Our target was an acetyltransferase from Sulfurimonas, and our binder was a nanobody. The site spanned an exposed strand, a neighbouring helix with both hydrophobic and charged side chains, and nearby loops, including the N-terminal segment.

Target sequence: MYTKNMALNYIKMVQESSAHKVFAVCDIKTDFHIGNVSLQNISPKNRSAELAIVIGERNFIGKGIGKEAGKLLIEYGFKKLNLHRIYCGTSQYNIAMQKLALNLKMKQEGIGIDAMMKNNKFIDIYRYAIINKDTMSENNI

Starting nanobody: DVQLQASGGGSVQAGGSLRLSCVASQNIFDDSFSGWYRQVPGSQRERVALIFLSRTDYAGSVEGRFTISRDNAKNSIYLQMNNLKPEDSAVYYCRAILFNFYWGQGTQVTVSS

Folding the sequences together gives this model.
């Protein structure tokens, strides 16, 4: 149960399929479109999906919008889609996304060594996941 | 082609209560931010309350007096308005935010001193 908080943003579904759900992140007062968040690679069998966040509008960078939008989408995945696991990955050099993942209470679960080519260099991808606390007991069957 | 129908407005003395209802023509509220806005003539619509999953959000002017709720089985959202004040007088609109913006037609609330 959550008490009321002053929300800054809402999410609006703009695209869906069996494998992806994409939401626009919008300012709650003005309806201005700030960026997108999505659940990708949705697996009903594994009850998992990958979280992607794209917040790049210059007027909204650094305002906590990614954290609020990420929390909304994680709750959607856990409660509406019955997911057990949500994960993401980002470049070893993308400190902002690494910090965001931790602020979303995700835990680093591994490193994809040389998993991406960028600017003629192979770079590591740091991998994060969050497990639905309300479904963790299902392993006690 | 989602239709929203708001109802429950009326006239009430200051300090009184009203309960607004908004019924959707199909199941839209369990996947969407949805809620209530109000408009006084000559002003823009302003957010009153929103609900999404287990979260609620209220405008500061109504916090502690108004309560939003949802019943997915009835395709409905509600606004319980307590301790009404004359400045709460407005046309109240329900809204759903999913793929498109869907608006109800509105229901008049009039609070007299």
């Amino acid at each position: 149960m959550y008490t009321k908080n002053m929300a800054l943003n809402y999410i609006k579904m703009v695209q869906e399929s069996s494998a992806h759900k994409v939401f626009a992140v919008c300012d709650i007062k003005t309806d201005f479109h700030i960026g997108n968040v999505s659940l990708q690679n949705i697996s009903p069998k594994n009850r998992s999906a990958e979280l992607a966040i794209v917040i790049g509008e210059r007027n909204f960078i650094g305002k906590g919008i990614g954290k609020e939008a990420g929390k909304l989408l994680i709750e959607y995945g856990f409660k509406k889609l019955n997911l057990h696991r949500i994960y993401c990955g980002t470049s070893q050099y993308n400190i902002a996304m690494q910090k965001l993942a931790l602020n979303l209470k995700m835990k680093q679960e591994g490193i994809g060594i040389d998993a991406m080519m960028k600017n003629n260099k192979f770079i590591d991808i740091y991998r994060y996941a969050i497990i639905n606390k309300d479904t963790m007991s299902e392993n006690n069957i | 082609d989602v239709q929203l129908q708001a109802s429950g407005g009326g006239s009430v003395q200051a300090g009184g209560s009203l309960r607004l209802s908004c019924v959707a023509s199909q199941n839209i509220f369990d996947d969407s931010f949805s809620g209530w806005y109000r408009q006084v003539p000559g002003s823009q619509r302003e957010r009153v309350a929103l609900i999404f999953l287990s979260r609620t959000d209220y405008a500061g002017s109504v916090e502690g007096r108004f309560t939003i709720s949802r019943d997915n089985a009835k395709n409905s959202i509600y606004l319980q308005m307590n301790n009404l004040k004359p400045e709460d007088s407005a046309v109240y609109y329900c809204r759903a935010i999913l793929f498109n913006f869907y608006w109800g037609q509105g229901t008049q609330v009039t609070v007299s001193s």

Nothing here was measured: the structures were predicted, and each outcome was judged from the computed interface. Numbering ran sequentially along each chain, without an antibody scheme. Every mutant was built on, and compared with, the best design so far, which we'll call the reference.

We began with p.Phe33Tyr + p.Phe52Pro. Phe33 in CDR1 and Phe52 in CDR2 both rested on the target's Ile11 and Leu72, and Phe33 also reached its Tyr10. This mutant scored far below the starting design. It had no reliable placement on the target. A buried hydroxyl or a proline-distorted loop could have been responsible.

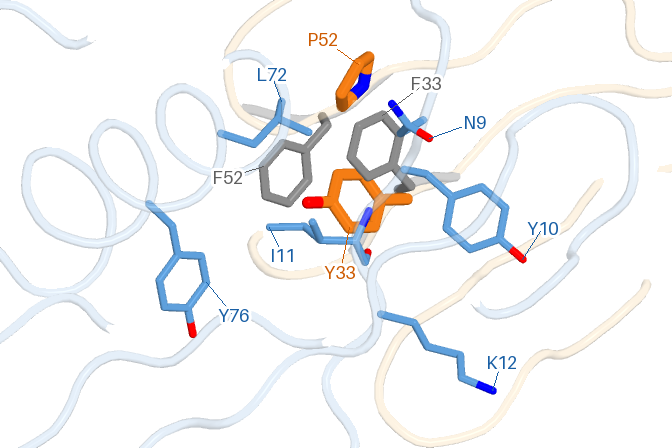
The substitutions p.Phe33Tyr + p.Phe52Pro overlaid on the reference pose, with old side chains gray, new ones orange, and target residues including Tyr10, Ile11 and Leu72 blue. Only one of the repeated predictions is pictured each time, with dashes for its possible hydrogen bonds; the discussion ignores those that don't recur across predictions.

In p.Phe33Val + p.Ile97Leu, the same CDR1 ring changed along with CDR3's Ile97, which lay against target Tyr10 and Lys12. The result was a much poorer predicted binder. Its position was uncertain. Valine may have underfilled the ring's space, though the leucine could also have contributed.

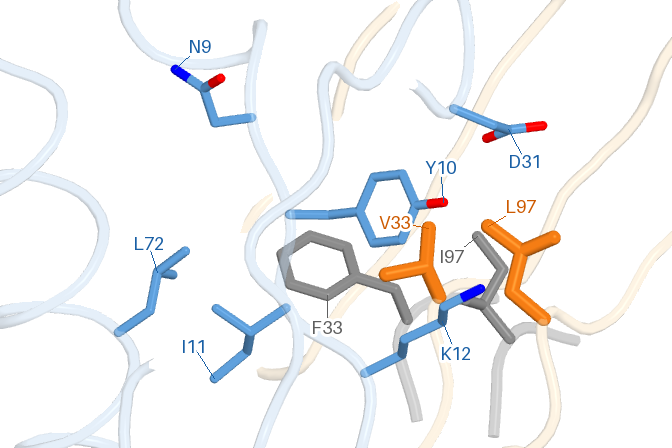
The pair p.Phe33Val + p.Ile97Leu beside target Tyr10, Ile11, Lys12 and Leu72.

Next came p.Phe33Gly + p.Asp57Glu, pairing that hydrophobic contact with a CDR2 aspartate that touched target Ala7 and hydrogen-bonded to its backbone. Together they were predicted to be very harmful. No dependable complex emerged, perhaps because glycine left a cavity, glutamate overshot the backbone, or both.

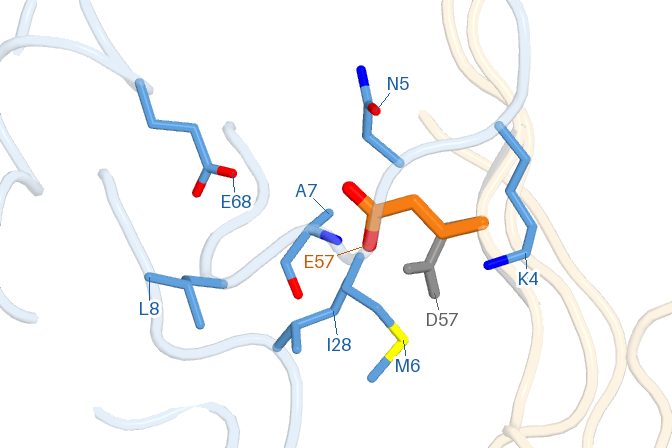
The p.Asp57Glu substitution on the reference pose, near target Asn5, Met6 and Ala7.

With p.Asp57Gln, the binder's contact with target Ala7 was changed alone. It scored far below the reference. The nanobody could not be placed with confidence. Glutamine was both longer and uncharged, so either reach or charge might have mattered.

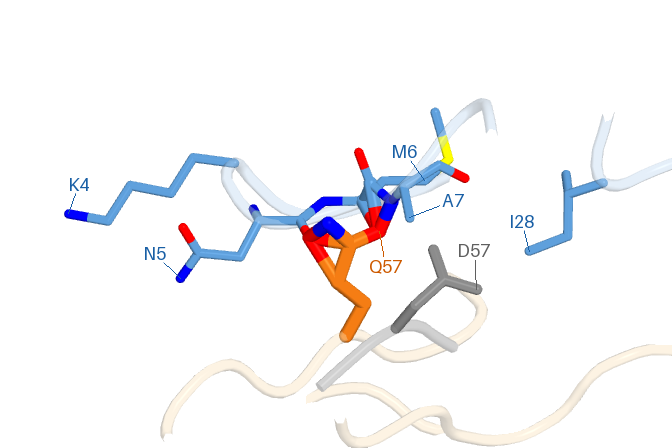
A view of p.Asp57Gln with target Lys4 through Ala7 and Ile28.

The mutant p.Phe52Tyr + p.Tyr58Phe altered two CDR2 rings, one on target Ile11 and Leu72, the other on target Lys4. It was predicted to be strongly deleterious. Both rings kept their partners, and Tyr52 added a hydrogen bond to the Leu72 backbone. Farther away, the binder's Phe99 exchanged its backbone bond with target Met13 for one with Lys12. Accommodating a hydroxyl in a hydrophobic patch may have shifted the interface, but the contacts offered no clear explanation.

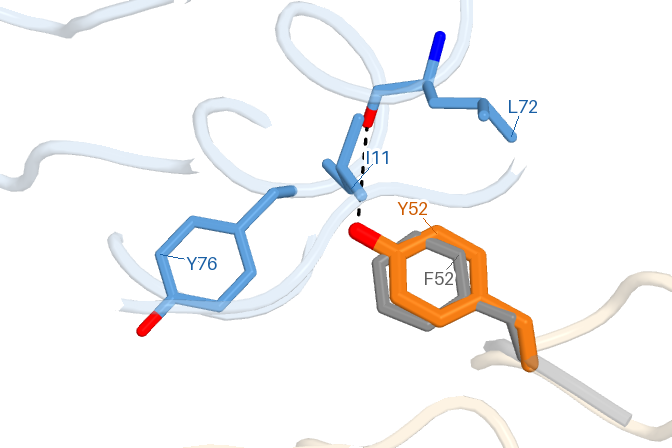
The p.Phe52Tyr substitution among target Ile11, Leu72 and Tyr76.

Then came p.Leu53Ile + p.Ser54Asp, where CDR2 faced the helix. Leu53 leaned on target Glu75 and Tyr76, while Ser54 hydrogen-bonded to target Glu75 and Lys79. This was a better predicted binder and became the reference. Ile53 kept the old contacts and added target Lys79 and Lys80. Asp54 formed a salt bridge with Lys79 and backbone hydrogen bonding with target Thr3, although it sat near the like-charged Glu75. Elsewhere, binder Asp30, Asp31 and Arg55 gained contacts with target Lys80, Tyr76 and Asn5, respectively. These gains plausibly outweighed the repulsion, but neither substitution could be credited alone.

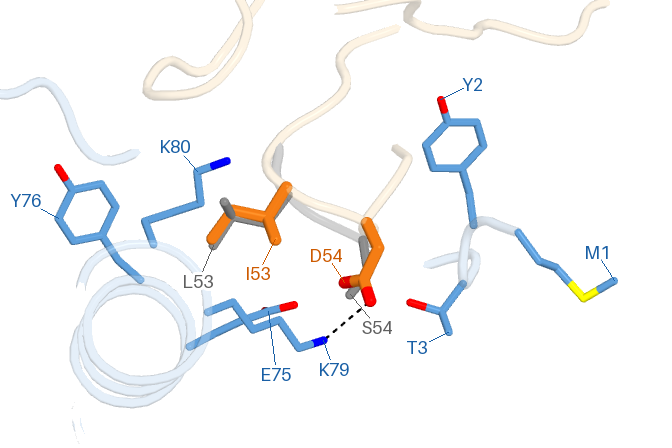
The pair p.Leu53Ile + p.Ser54Asp with target Thr3, Glu75, Tyr76, Lys79 and Lys80.

On that background, p.Asp57Asn + p.Tyr58Phe replaced the residues touching target Ala7 and Lys4. The pair was predicted to be neutral, and the reference stayed. Asn57 bonded to the backbone of target Asn5 instead, binder Arg55 lost its bond to that residue, and Phe58 made no consistent contact. Set beside glutamine, asparagine suggested that a short side chain mattered more than charge at position 57.

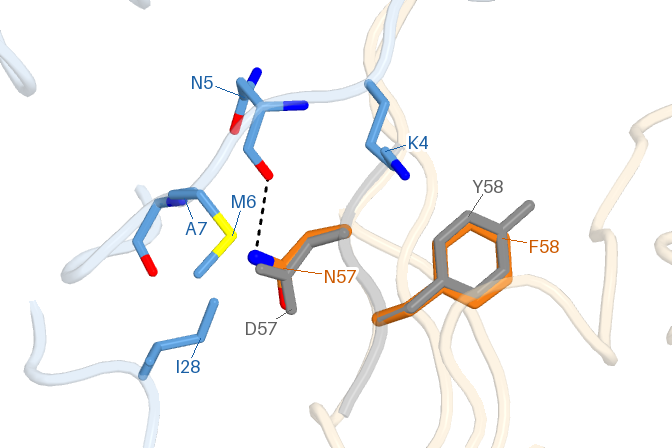
The pair p.Asp57Asn + p.Tyr58Phe alongside target Lys4, Asn5 and Ala7.

In p.Ile51Phe + p.Asp54Asn, the changes fell on a CDR2 isoleucine touching target Tyr2 and the aspartate engaging target Thr3 and Lys79. This mutant scored far below the reference. Its binding mode was unresolved. Crowding by the new ring and loss of the salt bridge were both possible causes.

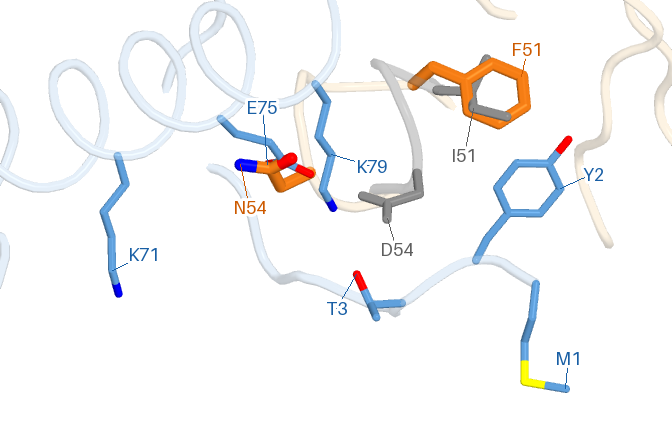
An overlay of p.Ile51Phe + p.Asp54Asn on the reference pose, with target Tyr2, Thr3, Glu75 and Lys79.

At the base of CDR3, p.Arg95Gly replaced an arginine that formed a salt bridge with the target's Asp31. A much poorer predicted binder resulted. There was no trustworthy pose, possibly because the charge pair was gone or because glycine loosened the loop.

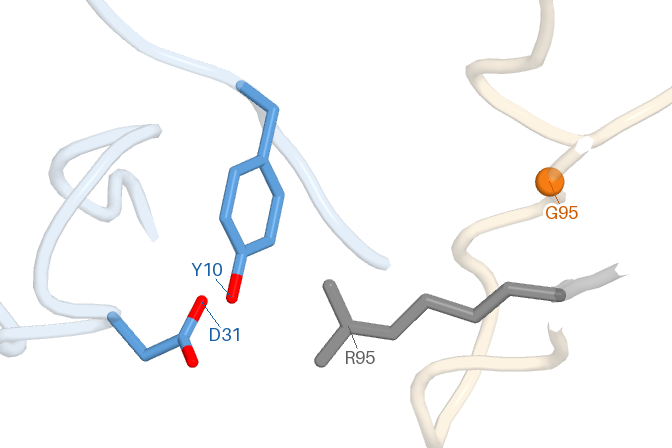
The p.Arg95Gly substitution near target Tyr10 and Asp31.

Back in CDR2, p.Phe52Val changed the ring that by now touched target Ile11, Leu72 and Tyr76. It was predicted to be very harmful. The nanobody found no convincing position. Valine, though hydrophobic, was probably too small to span the strand and helix as phenylalanine had.

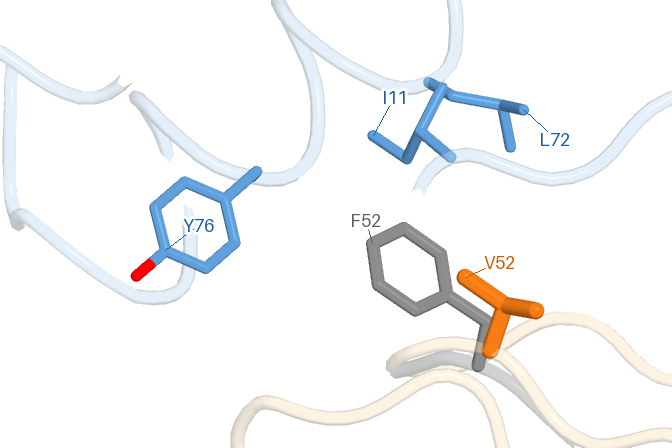
An overlay of p.Phe52Val on the reference pose, with target Ile11, Leu72 and Tyr76.

The mutant p.Asp30Gln + p.Phe101Met involved two loops. CDR1's Asp30 made a salt bridge and a backbone hydrogen bond with target Lys80, and CDR3's Phe101 covered target Tyr10, Lys12 and Asp31. The combination scored far below the reference. No contacts could be read reliably, and the cost of losing a charge could not be separated from that of losing a ring.

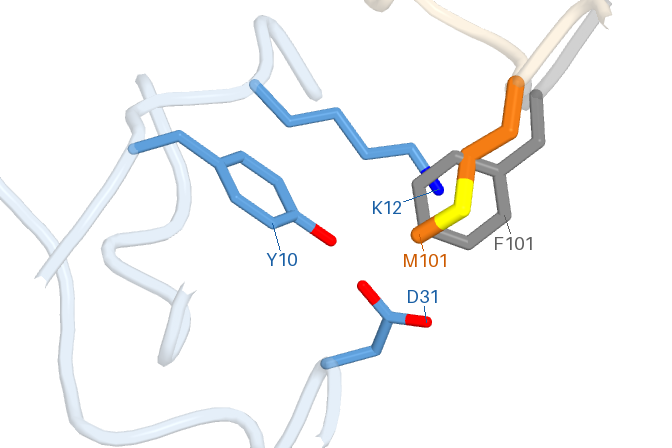
The p.Phe101Met substitution beside target Tyr10, Lys12 and Asp31.

With p.Ile97Met, we returned to the CDR3 residue lying on target Tyr10 and Lys12. This substitution was predicted to be beneficial and was carried forward. Methionine kept the same partners, while binder Glu63 gained packing against target Lys4. A flexible, unbranched chain may have fitted this surface more comfortably, although the unchanged partners left the reason open.

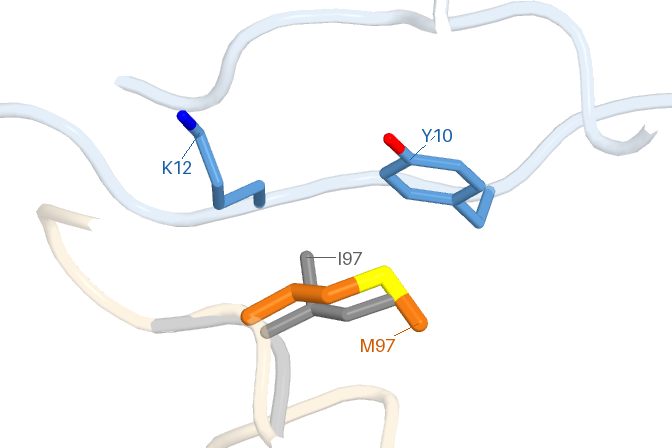
A view of p.Ile97Met against target Tyr10 and Lys12.

Next, p.Ile53Thr altered the binder's contact with Glu75, Tyr76, Lys79 and Lys80 on the target helix. The mutant was a far poorer predicted binder. Its placement was unreliable. Threonine kept the branching but was smaller and more polar, suggesting that nonpolar bulk mattered here.

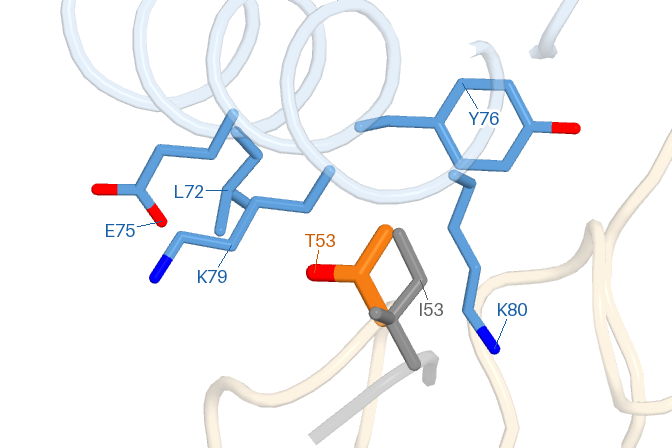
The p.Ile53Thr substitution facing target Glu75, Tyr76, Lys79 and Lys80.

In p.Asp57Phe, a ring replaced the aspartate bonded to the backbone of target Ala7. This was predicted to be strongly deleterious. Phe57 lay against target Met6 and Ala7 without that hydrogen bond. The binder also lost Ile51's packing on Tyr2, Asp54's backbone pairing with Thr3, and Arg55's bond to Asn5. The bulk probably displaced the target's N-terminal segment, consistent with a preference for short polar residues here.

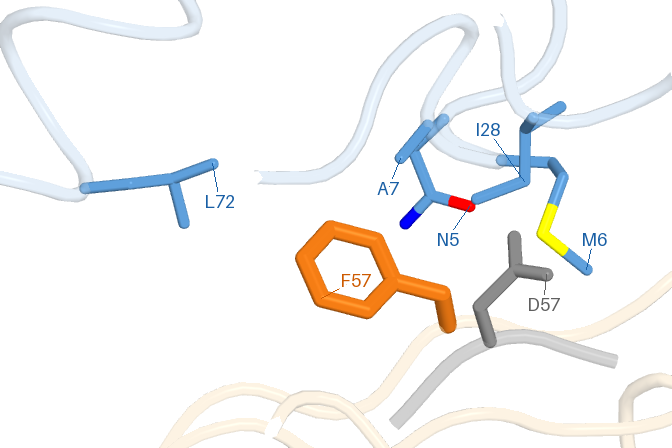
A view of p.Asp57Phe with target Asn5, Met6 and Ala7.

The pair p.Leu98Tyr + p.Phe101Tyr lay in CDR3, where Leu98 touched target Met13 and Phe101 met target Tyr10, Lys12 and Asp31. It scored above the reference and took its place. Both tyrosines preserved those contacts, and Tyr101 added a hydrogen bond to Tyr10. Binder Phe99 gained a backbone hydrogen bond to target Lys12, while binder Glu63 lost its packing and salt bridge with target Lys4. The added bonds along the strand may have outweighed that loss, though neither tyrosine was tested alone.

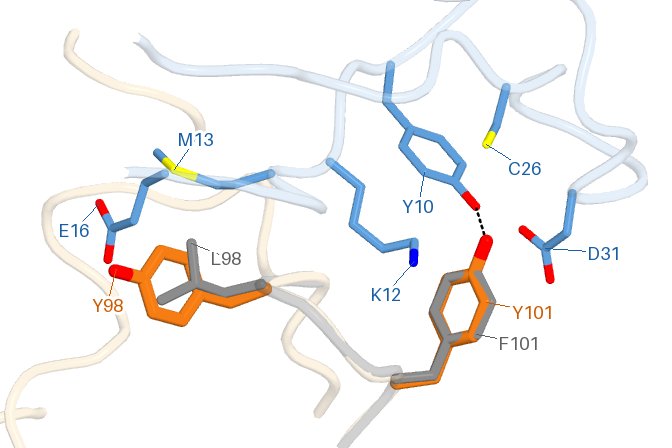
The pair p.Leu98Tyr + p.Phe101Tyr with target Tyr10, Lys12, Met13 and Asp31.

Then p.Ile53Gly removed the side chain resting on the target helix between Glu75 and Lys80. The prediction was that it would be very harmful. No well-defined complex formed in the model. As with threonine, lost nonpolar packing was a likely cause, perhaps compounded by a more flexible loop.

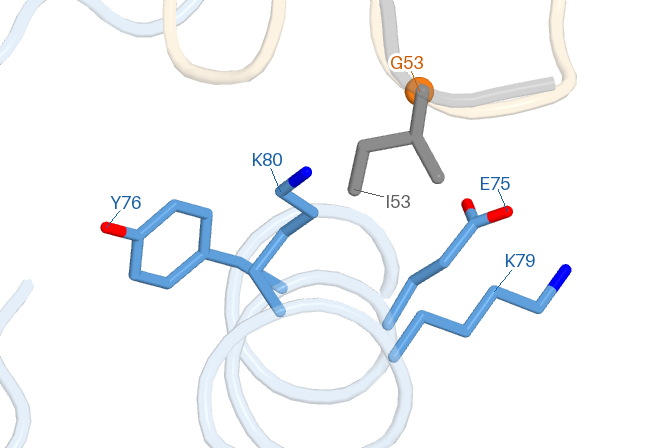
The p.Ile53Gly substitution on the reference pose, near target Glu75, Tyr76, Lys79 and Lys80.

In p.Ile51Leu + p.Phe52Tyr, adjacent CDR2 residues changed: one touched target Tyr2, the other target Ile11, Leu72 and Tyr76. This mutant scored far below the reference. It could not be positioned reliably. Both mutants containing Tyr52 had now fared badly, casting suspicion on the hydroxyl, but each carried a second substitution.

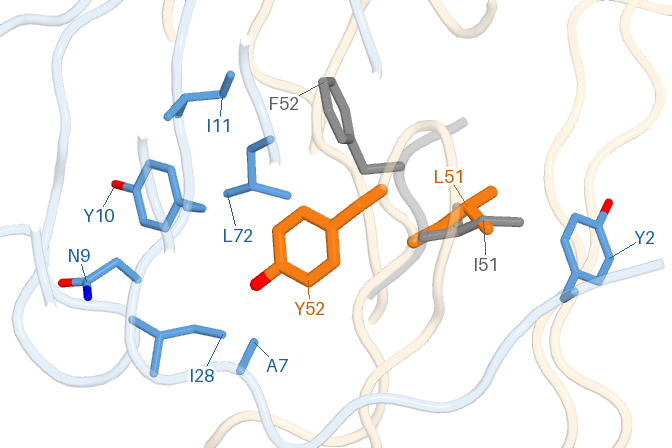
An overlay of p.Ile51Leu + p.Phe52Tyr on the reference pose, with target Tyr2, Ile11 and Leu72.

The best design overall carried p.Leu53Ile + p.Ser54Asp + p.Ile97Met + p.Leu98Tyr + p.Phe101Tyr. It was a far better predicted binder than the start, with a confidently modelled interface.

Final nanobody: DVQLQASGGGSVQAGGSLRLSCVASQNIFDDSFSGWYRQVPGSQRERVALIFIDRTDYAGSVEGRFTISRDNAKNSIYLQMNNLKPEDSAVYYCRAMYFNYYWGQGTQVTVSS

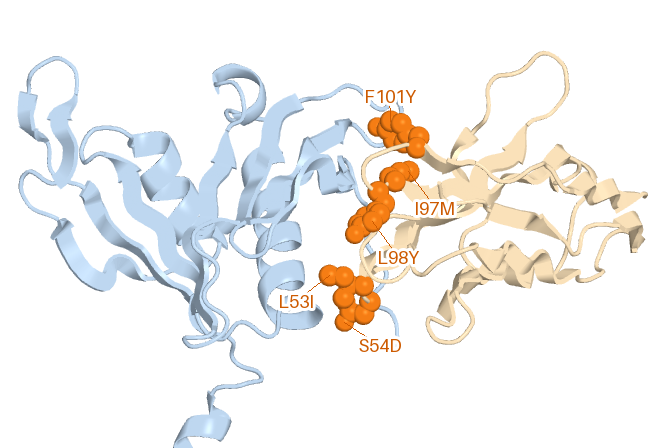
The whole final complex, with the target pale blue, the binder pale orange, and side chains that differ from the start as orange spheres.

So what did this target want? The predictions favored a hydrophobic centre, with binder Phe33 and Phe52 over target Ile11 and Leu72, and a substantial aliphatic residue such as Ile53 against the helix. Around it sat complementary charges: binder Asp30 and Asp31 with target Lys80, binder Asp54 with Lys79, binder Arg55 with Glu75, and binder Arg95 with the target's Asp31. Along the strand, they favored Met97 and the Tyr98 and Tyr101 pair in CDR3, with Phe99 bonded backbone to backbone with target Met13. Beside the target's N-terminal segment, they favored CDR2 backbone pairing and a short polar residue at 57.

The clearest things to avoid in the binder were shrinking 52 or 53, lengthening or enlarging 57, and removing Arg95. Replacing Phe33 or Ile51, or adding a hydroxyl at 52, also looked unfavorable in the predictions, though that evidence came only from paired substitutions.